The target is a bacterial PAS domain-containing protein.

Target sequence: MTARPAFFDRLQGWWDGRAVGGRPPHRDALSPVEIMPMLPHLLMLDLTGPAPRVLWAGTAVKEALGGNPGDRPLDRTPLGGPEAVGALAHMIAEARPVEARLGGRPALLCPLADDNGAVTAALAGLAQPDP

Starting binder sequence: ASRRTRAAMMAAVLAIEDLLYDLAQYAPEEGELRRELENEFHRYMYLDSLRGLKALEKKARKIVAKAEKEFRAEGGR

Structure prediction before any mutation:
Amino acid sequence: MTARPAFFDRLQGWWDGRAVGGRPPHRDALSPVEIMPMLPHLLMLDLTGPAPRVLWAGTAVKEALGGNPGDRPLDRTPLGGPEAVGALAHMIAEARPVEARLGGRPALLCPLADDNGAVTAALAGLAQPDP
Amino acid sequence: ASRRTRAAMMAAVLAIEDLLYDLAQYAPEEGELRRELENEFHRYMYLDSLRGLKALEKKARKIVAKAEKEFRAEGGR
């Protein structure tokens, strides 16, 4: 049994510290200094369009996937599929971080909001797959 | 800083991270140069300087482009 990645606690703590009254932080509120220790393991998803898109991914994610998944639909990456769609829908409905799997890999999906408070992005931490 | 400025800073940070990684691959012998770039990177992040980060990104792109060209010419890989 693989323990929860330690950076998930750090990512959760970042989200908790920036959520106001339990509401998701603004999608443009990321501070490079605050997320830098986790950044290699992170990716950003855009949820404004008809299907989720990967906006960017850290270097550890790129290495794990064998390429840069950024600037493309999530379903055109190894992280896509019905499991990812369901996990994102759950995250949106709960409006708080949820643990899930993306492409068989443990992930922490943190909702981010636009100016209207609607969840329109996700900051995700991606771990190594379980053996 | 404004939300637009933070988004631009994040974009620059991500680009610089990729460039430092590429430099390590194309020119592993340039450790001192890479360390100097890393120091500038951390300084501009500490100062919350978008202008500094964008200037560093531009500088790093030129360095990496040269290193990539030399790498390909040397080994063709």
């Amino acid at each position: 049994m693989t323990a929860r990645p330690a950076f998930f606690d750090r990512l959760q703590g970042w989200w908790d510290g920036r959520a106001v009254g339990g509401r998701p932080p603004h999608r443009d509120a990321l501070s490079p200094v605050e997320i830098m220790p986790m950044l290699p393991h992170l990716l950003m998803l855009d949820l404004t369009g008809p299907a989720p898109r990967v906006l960017w991914a850290g270097t550890a994610v790129k290495e794990a996937l064998g390429g840069n998944p950024g600037d493309r639909p999530l379903d055109r990456t190894p992280l896509g599929g019905p499991e990812a769609v369901g996990a994102l829908a759950h995250m949106i409905a709960e409006a708080r971080p949820v643990e899930a799997r993306l492409g068989g890999r443990p992930a922490l999906l943190c909702p981010l909001a636009d100016d209207n408070g609607a969840v329109t992005a996700a900051l995700a931490g991606l771990a190594q797959p379980d053996p | 800083a404004s939300r637009r400025t933070r988004a631009a800073m994040m974009a620059a940070v991500l680009a610089i991270e990729d460039l430092l990684y590429d430099l390590a691959q194309y020119a592993p012998e340039e450790g001192e140069l890479r360390r100097e770039l890393e120091n500038e990177f951390h300084r501009y992040m500490y100062l919350d300087s978008l202008r500094g980060l964008k200037a560093l990104e531009k500088k790093a792109r030129k360095i990496v482009a040269k290193a990539e060209k030399e790498f390909r010419a040397e080994g063709g890989r």

All structures and changes in binding described here are computational predictions, not measurements.

## Variant 1: M9R and M45L

With M9R and M45L, the predicted grip on the target neither tightens nor loosens. Binder position 9, in helix 1, rests against target P32 as either methionine or arginine. In helix 2, leucine takes over methionine's hydrophobic contact with target M36. The starting sequence remains the working design.

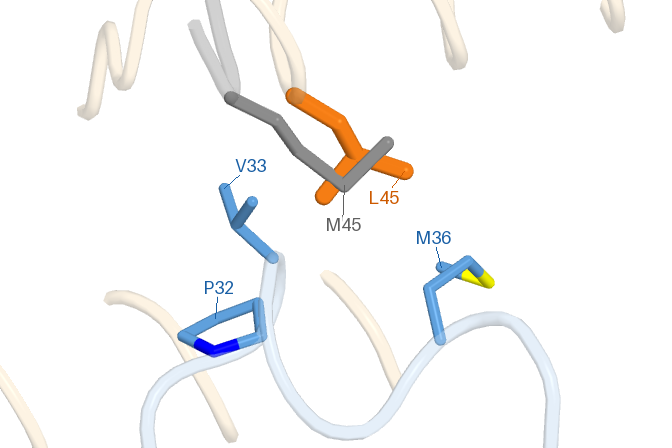
M45L beside target P32, V33 and M36, with the old side chain in gray, the new one in orange and target residues in blue. Here and below, any dashes link polar atoms that lie close in one sampled model; only those that persist from model to model count as bonds in the text.

## Variant 2: E17K

E17K, scored against the target, shows a loss in predicted affinity. The helix 1 glutamate lies against target L39, whereas the lysine cannot be placed reliably. The charge reversal may be responsible, but the contacts do not establish a cause. The binder keeps E17.

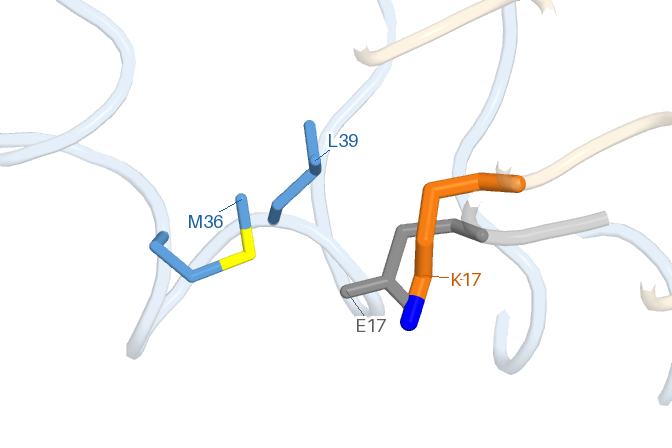
E17K with target M36 and L39.

## Variant 3: R6K

The prediction places R6K level with the working design. Arginine, early in helix 1, sits against target A29, while lysine keeps the positive charge and only grazes target D28, A29 and L30. The original contact appears to contribute little, and the mutation is not kept.

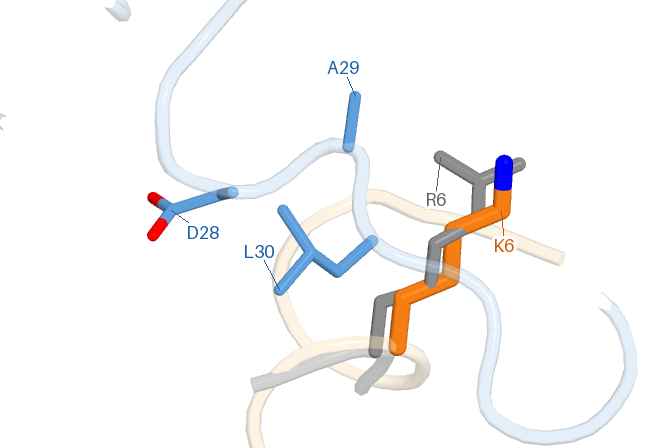
R6K near target D28, A29 and L30.

## Variant 4: V13F

For modelled binding, V13F is inconsequential. The helix 1 valine touches target P32, and the larger phenylalanine also reaches target M36 and L39. These nonpolar residues are reasonable partners for a ring, so the contacts do not explain the lack of benefit. Valine stays.

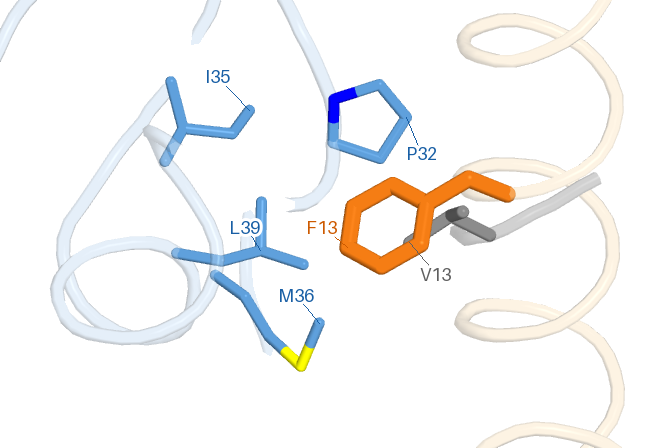
V13F among target P32, I35, M36 and L39.

## Variant 5: R6A

The computed result for R6A is a neutral change. Cutting the side chain back to a methyl group trades its contact with target A29 for faint ones with D28 and L30, while binder M10 gains contact with target W56. Neither length nor charge seems essential at position 6. The working design is unchanged.

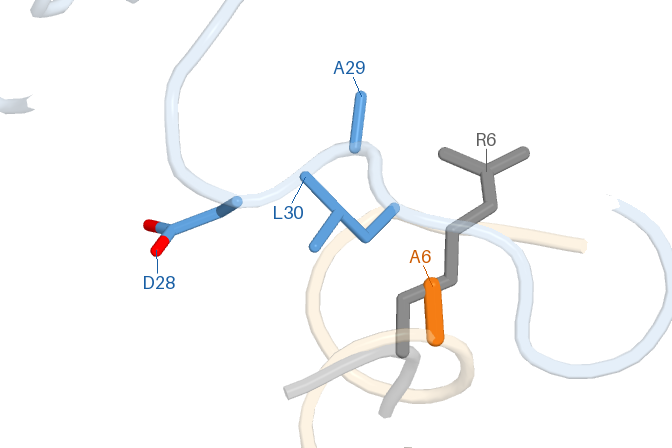
R6A beside target D28, A29 and L30.

## Variant 6: R3Q

When R3Q enters the working design, predicted binding holds steady. At the start of helix 1, arginine lies against target H26 and D28, hydrogen-bonds to that histidine and forms a salt bridge with target D115. Glutamine merely brushes target D28. Polar contacts with loops may be worth little because water competes for them. R3Q is not carried forward.

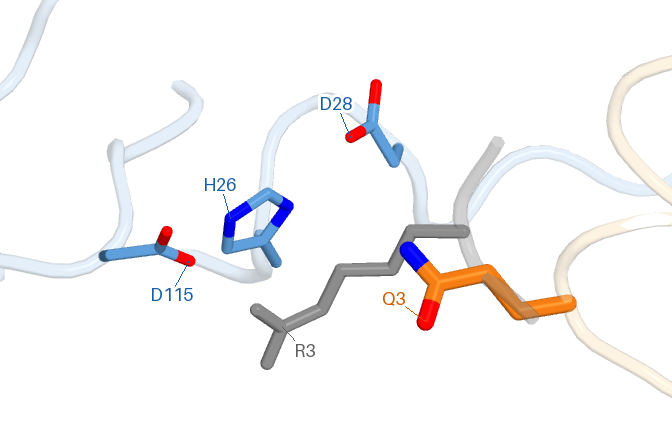
R3Q with target H26, D28 and D115.

## Variant 7: D48E

The modelled grip of the D48E variant on the target tightens. The aspartate, in a binder loop, has no lasting contact with the target, but glutamate settles against target V33. Since the charge is the same, the extra methylene probably supplies useful reach. D48E joins the working design.

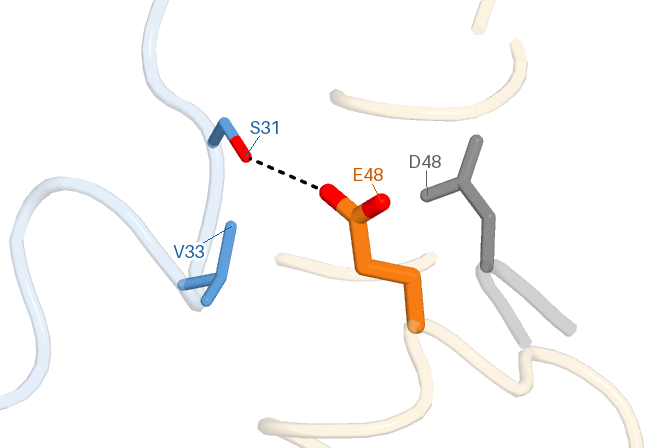
D48E beside target S31 and V33.

## Variant 8: R3S and R6F

Together, R3S and R6F give a loss in predicted affinity. Serine gives up the hydrogen bond to target H26 and the salt bridge to D115, and scarcely reaches D28. Binder R6, which now lies against target L30 and S31, becomes a ring that retains only the S31 contact.

Earlier variants tolerate replacing either arginine alone. The cost could come from losing both near an acidic target loop, or from these particular replacements. Neither is kept.

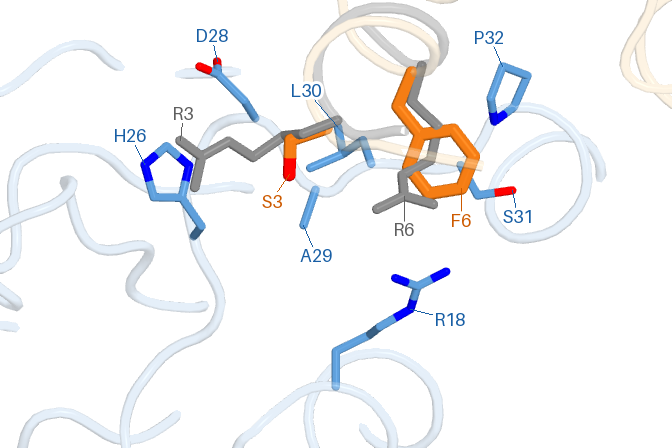
R3S and R6F near target R18, H26, D28, L30 and S31.

## Variant 9: Y21D

The prediction puts Y21D far below the working design. The helix 1 tyrosine lies against target K62, while the short aspartate only skims target T59. Elsewhere, binder E17 and D18 lose their hydrogen bonds to target T59 and N68, respectively, and binder R6 leaves target S31.

A plausible reading is that the ring steadies this end of the helix against the lysine's hydrocarbon stem. Another carboxylate beside binder E17 and D18 may also add repulsion. Y21D is dropped.

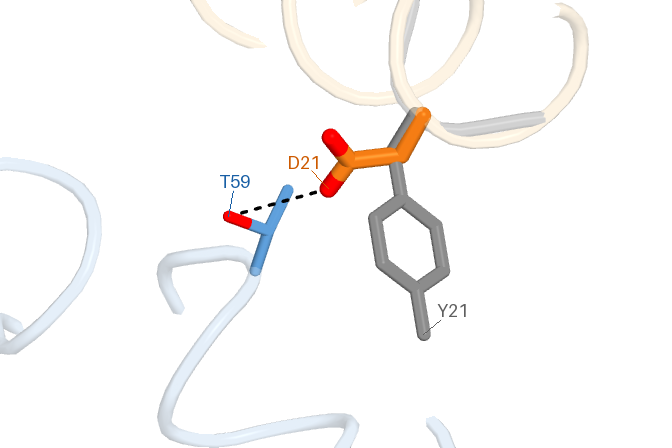
Y21D near target T59, with the old binder laid onto the new pose.

## Variant 10: R6K and M45W

For predicted binding, combining R6K with M45W is harmful. Lysine keeps contact with target L30, loses S31 and sits close to the positive target R18. In helix 2, tryptophan retains methionine's contacts with target P32 and M36, adds L39 and hydrogen-bonds to the P32 backbone. Binder M10 also meets target W56.

Charge repulsion or the bulk of the indole could outweigh these additions. R6K alone is neutral, but in the starting sequence, so the blame cannot be firmly assigned. Both mutations are set aside.

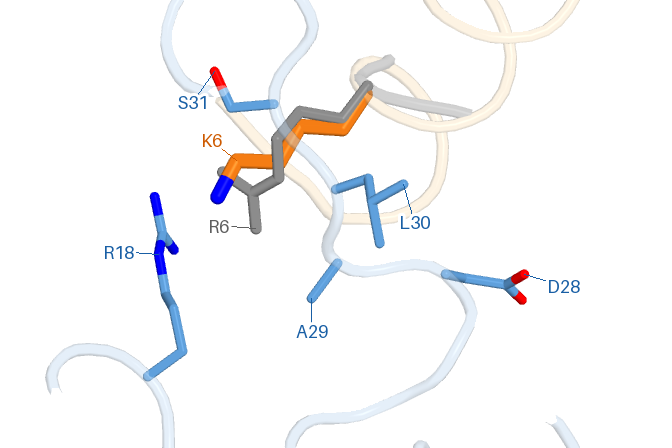
R6K with target R18, D28, A29, L30 and S31.

## Variant 11: R3K and M45Q

R3K with M45Q amounts to a neutral change in computed binding. Lysine loses arginine's links to target H26 and D115 and makes only glancing contact with D28. Glutamine stays against target M36 and exchanges methionine's packing against target P32 for a hydrogen bond to its backbone. Position 45 seems to accept a polar side chain of similar size. Neither mutation is adopted.

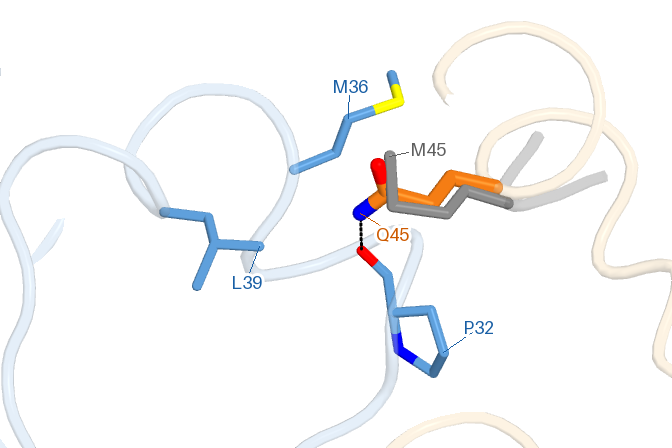
M45Q beside target P32, M36 and L39.

## Variant 12: M10W and V13F

When M10W and V13F are introduced into helix 1, predicted binding declines. Binder M10 nestles among target L30, S31, P32 and I35. Tryptophan keeps these partners, adding target W56 and a hydrogen bond to the L30 backbone, while phenylalanine extends from target P32 to L39. Binder Y21 gains a hydrogen bond to the target G67 backbone, but binder R3 loses its bond to target H26 and binder R6 leaves target L30.

V13F is neutral in the starting sequence, so the tryptophan, or the two rings together, may be shifting the helix. The pair is discarded.

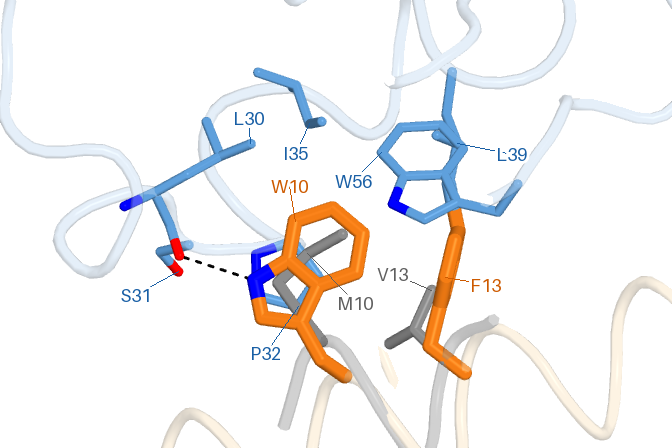
M10W and V13F among target L30, S31, P32, I35, L39 and W56.

## Variant 13: D18N and Y21W

With D18N and Y21W, the predicted grip on the target tightens greatly. At position 18 of helix 1, asparagine replaces the salt bridge to target K62 with a hydrogen bond and keeps the bond to N68. Where tyrosine touches only target K62, tryptophan spreads across K62, E63 and G67. Binder E17 shifts from target L39 to G58 and T59, and binder E48 gains target P32.

The broader ring may seat the helix better, consistent with the large loss for Y21D, and the neutral amide may ease repulsion with binder E17. Their contributions are not separated here. Both enter the working design.

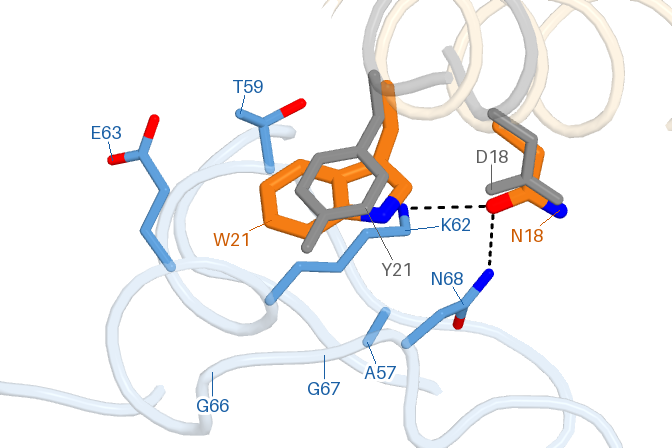
D18N and Y21W near target T59, K62, E63, G67 and N68.

## Variant 14: R3L

R3L ranks level with the working design in predicted binding. Leucine cannot make arginine's polar links to target H26 and D115, but it still lies against H26 and D28 and adds A29. Binder R6 gains a hydrogen bond to the target A29 backbone and leaves S31. Charge again looks dispensable at position 3, and the working design stands.

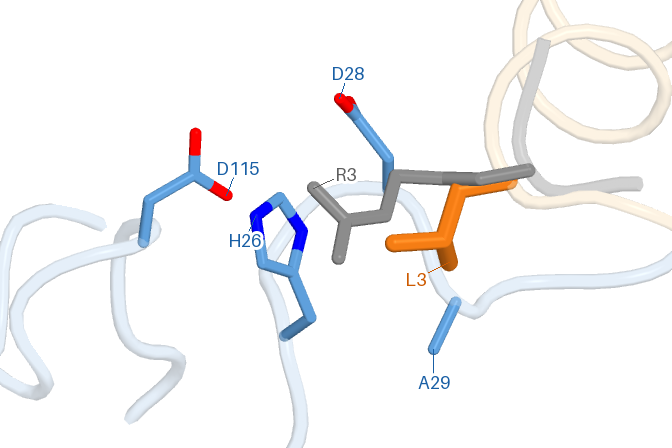
R3L with target H26, D28, A29 and D115.

## Variant 15: L14F

For modelled binding, L14F is beneficial. Leucine, midway along helix 1, touches target W56. Phenylalanine reaches both W56 and M44 on the target's strands, and its backbone hydrogen-bonds to W56. Binder V13 gains target L39, and binder E17 now lies against target W56 and hydrogen-bonds to it.

The ring probably fills this hydrophobic patch more completely and helps its neighbors settle. L14F is carried forward.

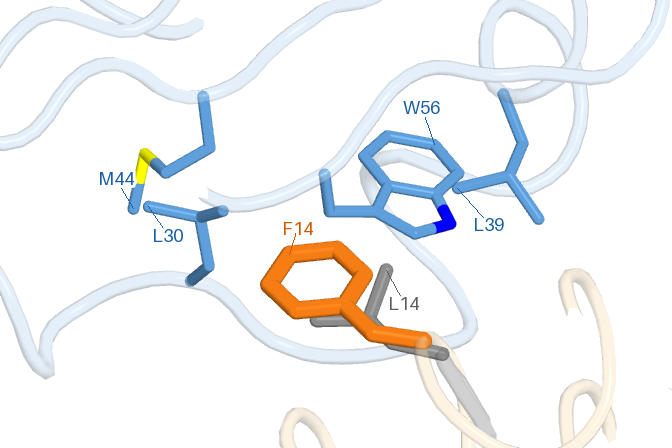
L14F among target L30, L39, M44 and W56.

## Variant 16: R3Q

In the current working design, R3Q is computed to be a neutral change. Glutamine preserves the packing against target H26 and D28, losing the D115 salt bridge but gaining a hydrogen bond to H26. The contacts differ from those in variant 6, yet the outcome matches, suggesting a permissive position. Arginine stays.

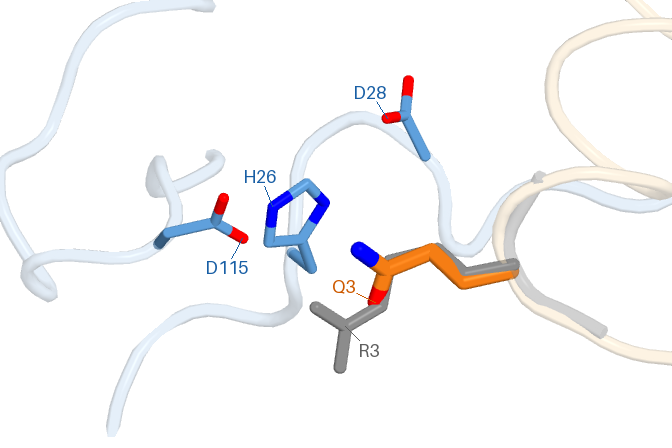
R3Q beside target H26, D28 and D115.

## Variant 17: E48S

When E48S is introduced, predicted binding holds steady. The loop glutamate now rests on target P32 and V33 and hydrogen-bonds to S31 and the V33 backbone, whereas serine hardly reaches P32 or V33. A backbone-to-backbone hydrogen bond appears between binder M45 and target V33, and binder F14 loses its backbone bond to target W56.

The new bond may compensate, or glutamate's reach may matter less with the mutations now in helix 1. E48 is retained.

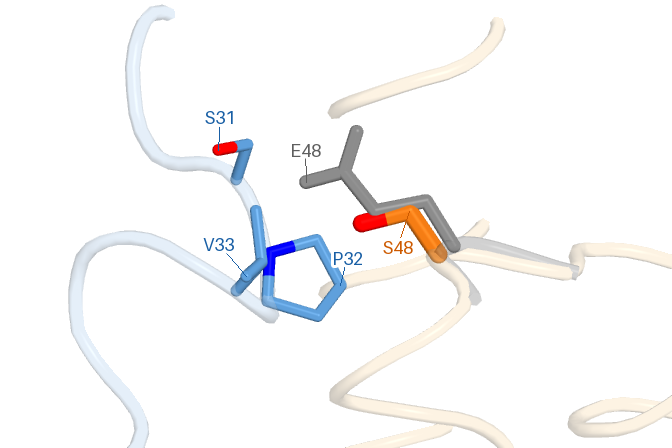
E48S near target S31, P32 and V33.

## The best design

The best design is variant 15, which carries L14F, D18N, Y21W and D48E. It is predicted to bind far better than the start, and its interface is modelled with confidence.

Final binder sequence: ASRRTRAAMMAAVFAIENLLWDLAQYAPEEGELRRELENEFHRYMYLESLRGLKALEKKARKIVAKAEKEFRAEGGR

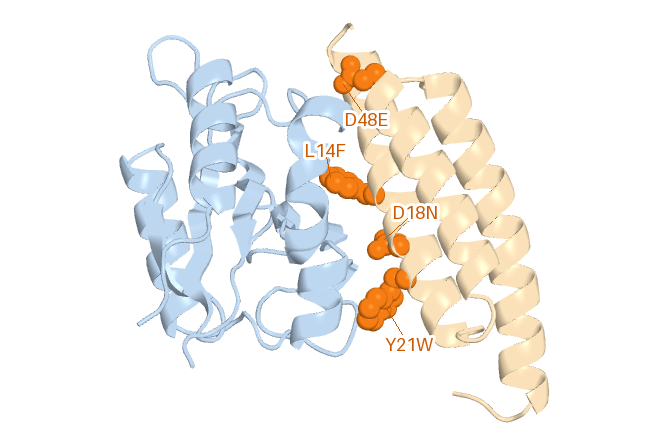
The whole final complex, with the target in pale blue, the binder in pale orange and side chains that differ from the start as orange spheres.

## What this target wants from a binder

The predictions favor an interface carried mainly by helix 1, with phenylalanine at position 14 against target M44 and W56. They also favor tryptophan at 21 across target K62, E63 and G67, paired with asparagine at 18 to hydrogen-bond to target K62 and N68. Glutamate suits position 17, where it ends up hydrogen-bonded to target W56 and T59 and salt-bridged to K62. Binder M10 and V13 provide nonpolar cover around target P32.

In helix 2, position 45 appears to suit a medium-sized side chain against target M36. At loop position 48, glutamate is favored over aspartate, although serine does about as well in the final background. Binder positions 3 and 6 each tolerate the single replacements tried.

The predictions disfavor lysine at 17, aspartate at 21 most strongly, and the pairs R3S with R6F, R6K with M45W, and M10W with V13F. Extra contacts alone are a poor guide: larger rings accompany predicted gains at binder positions 14 and 21, but none at 10, 13 or 45.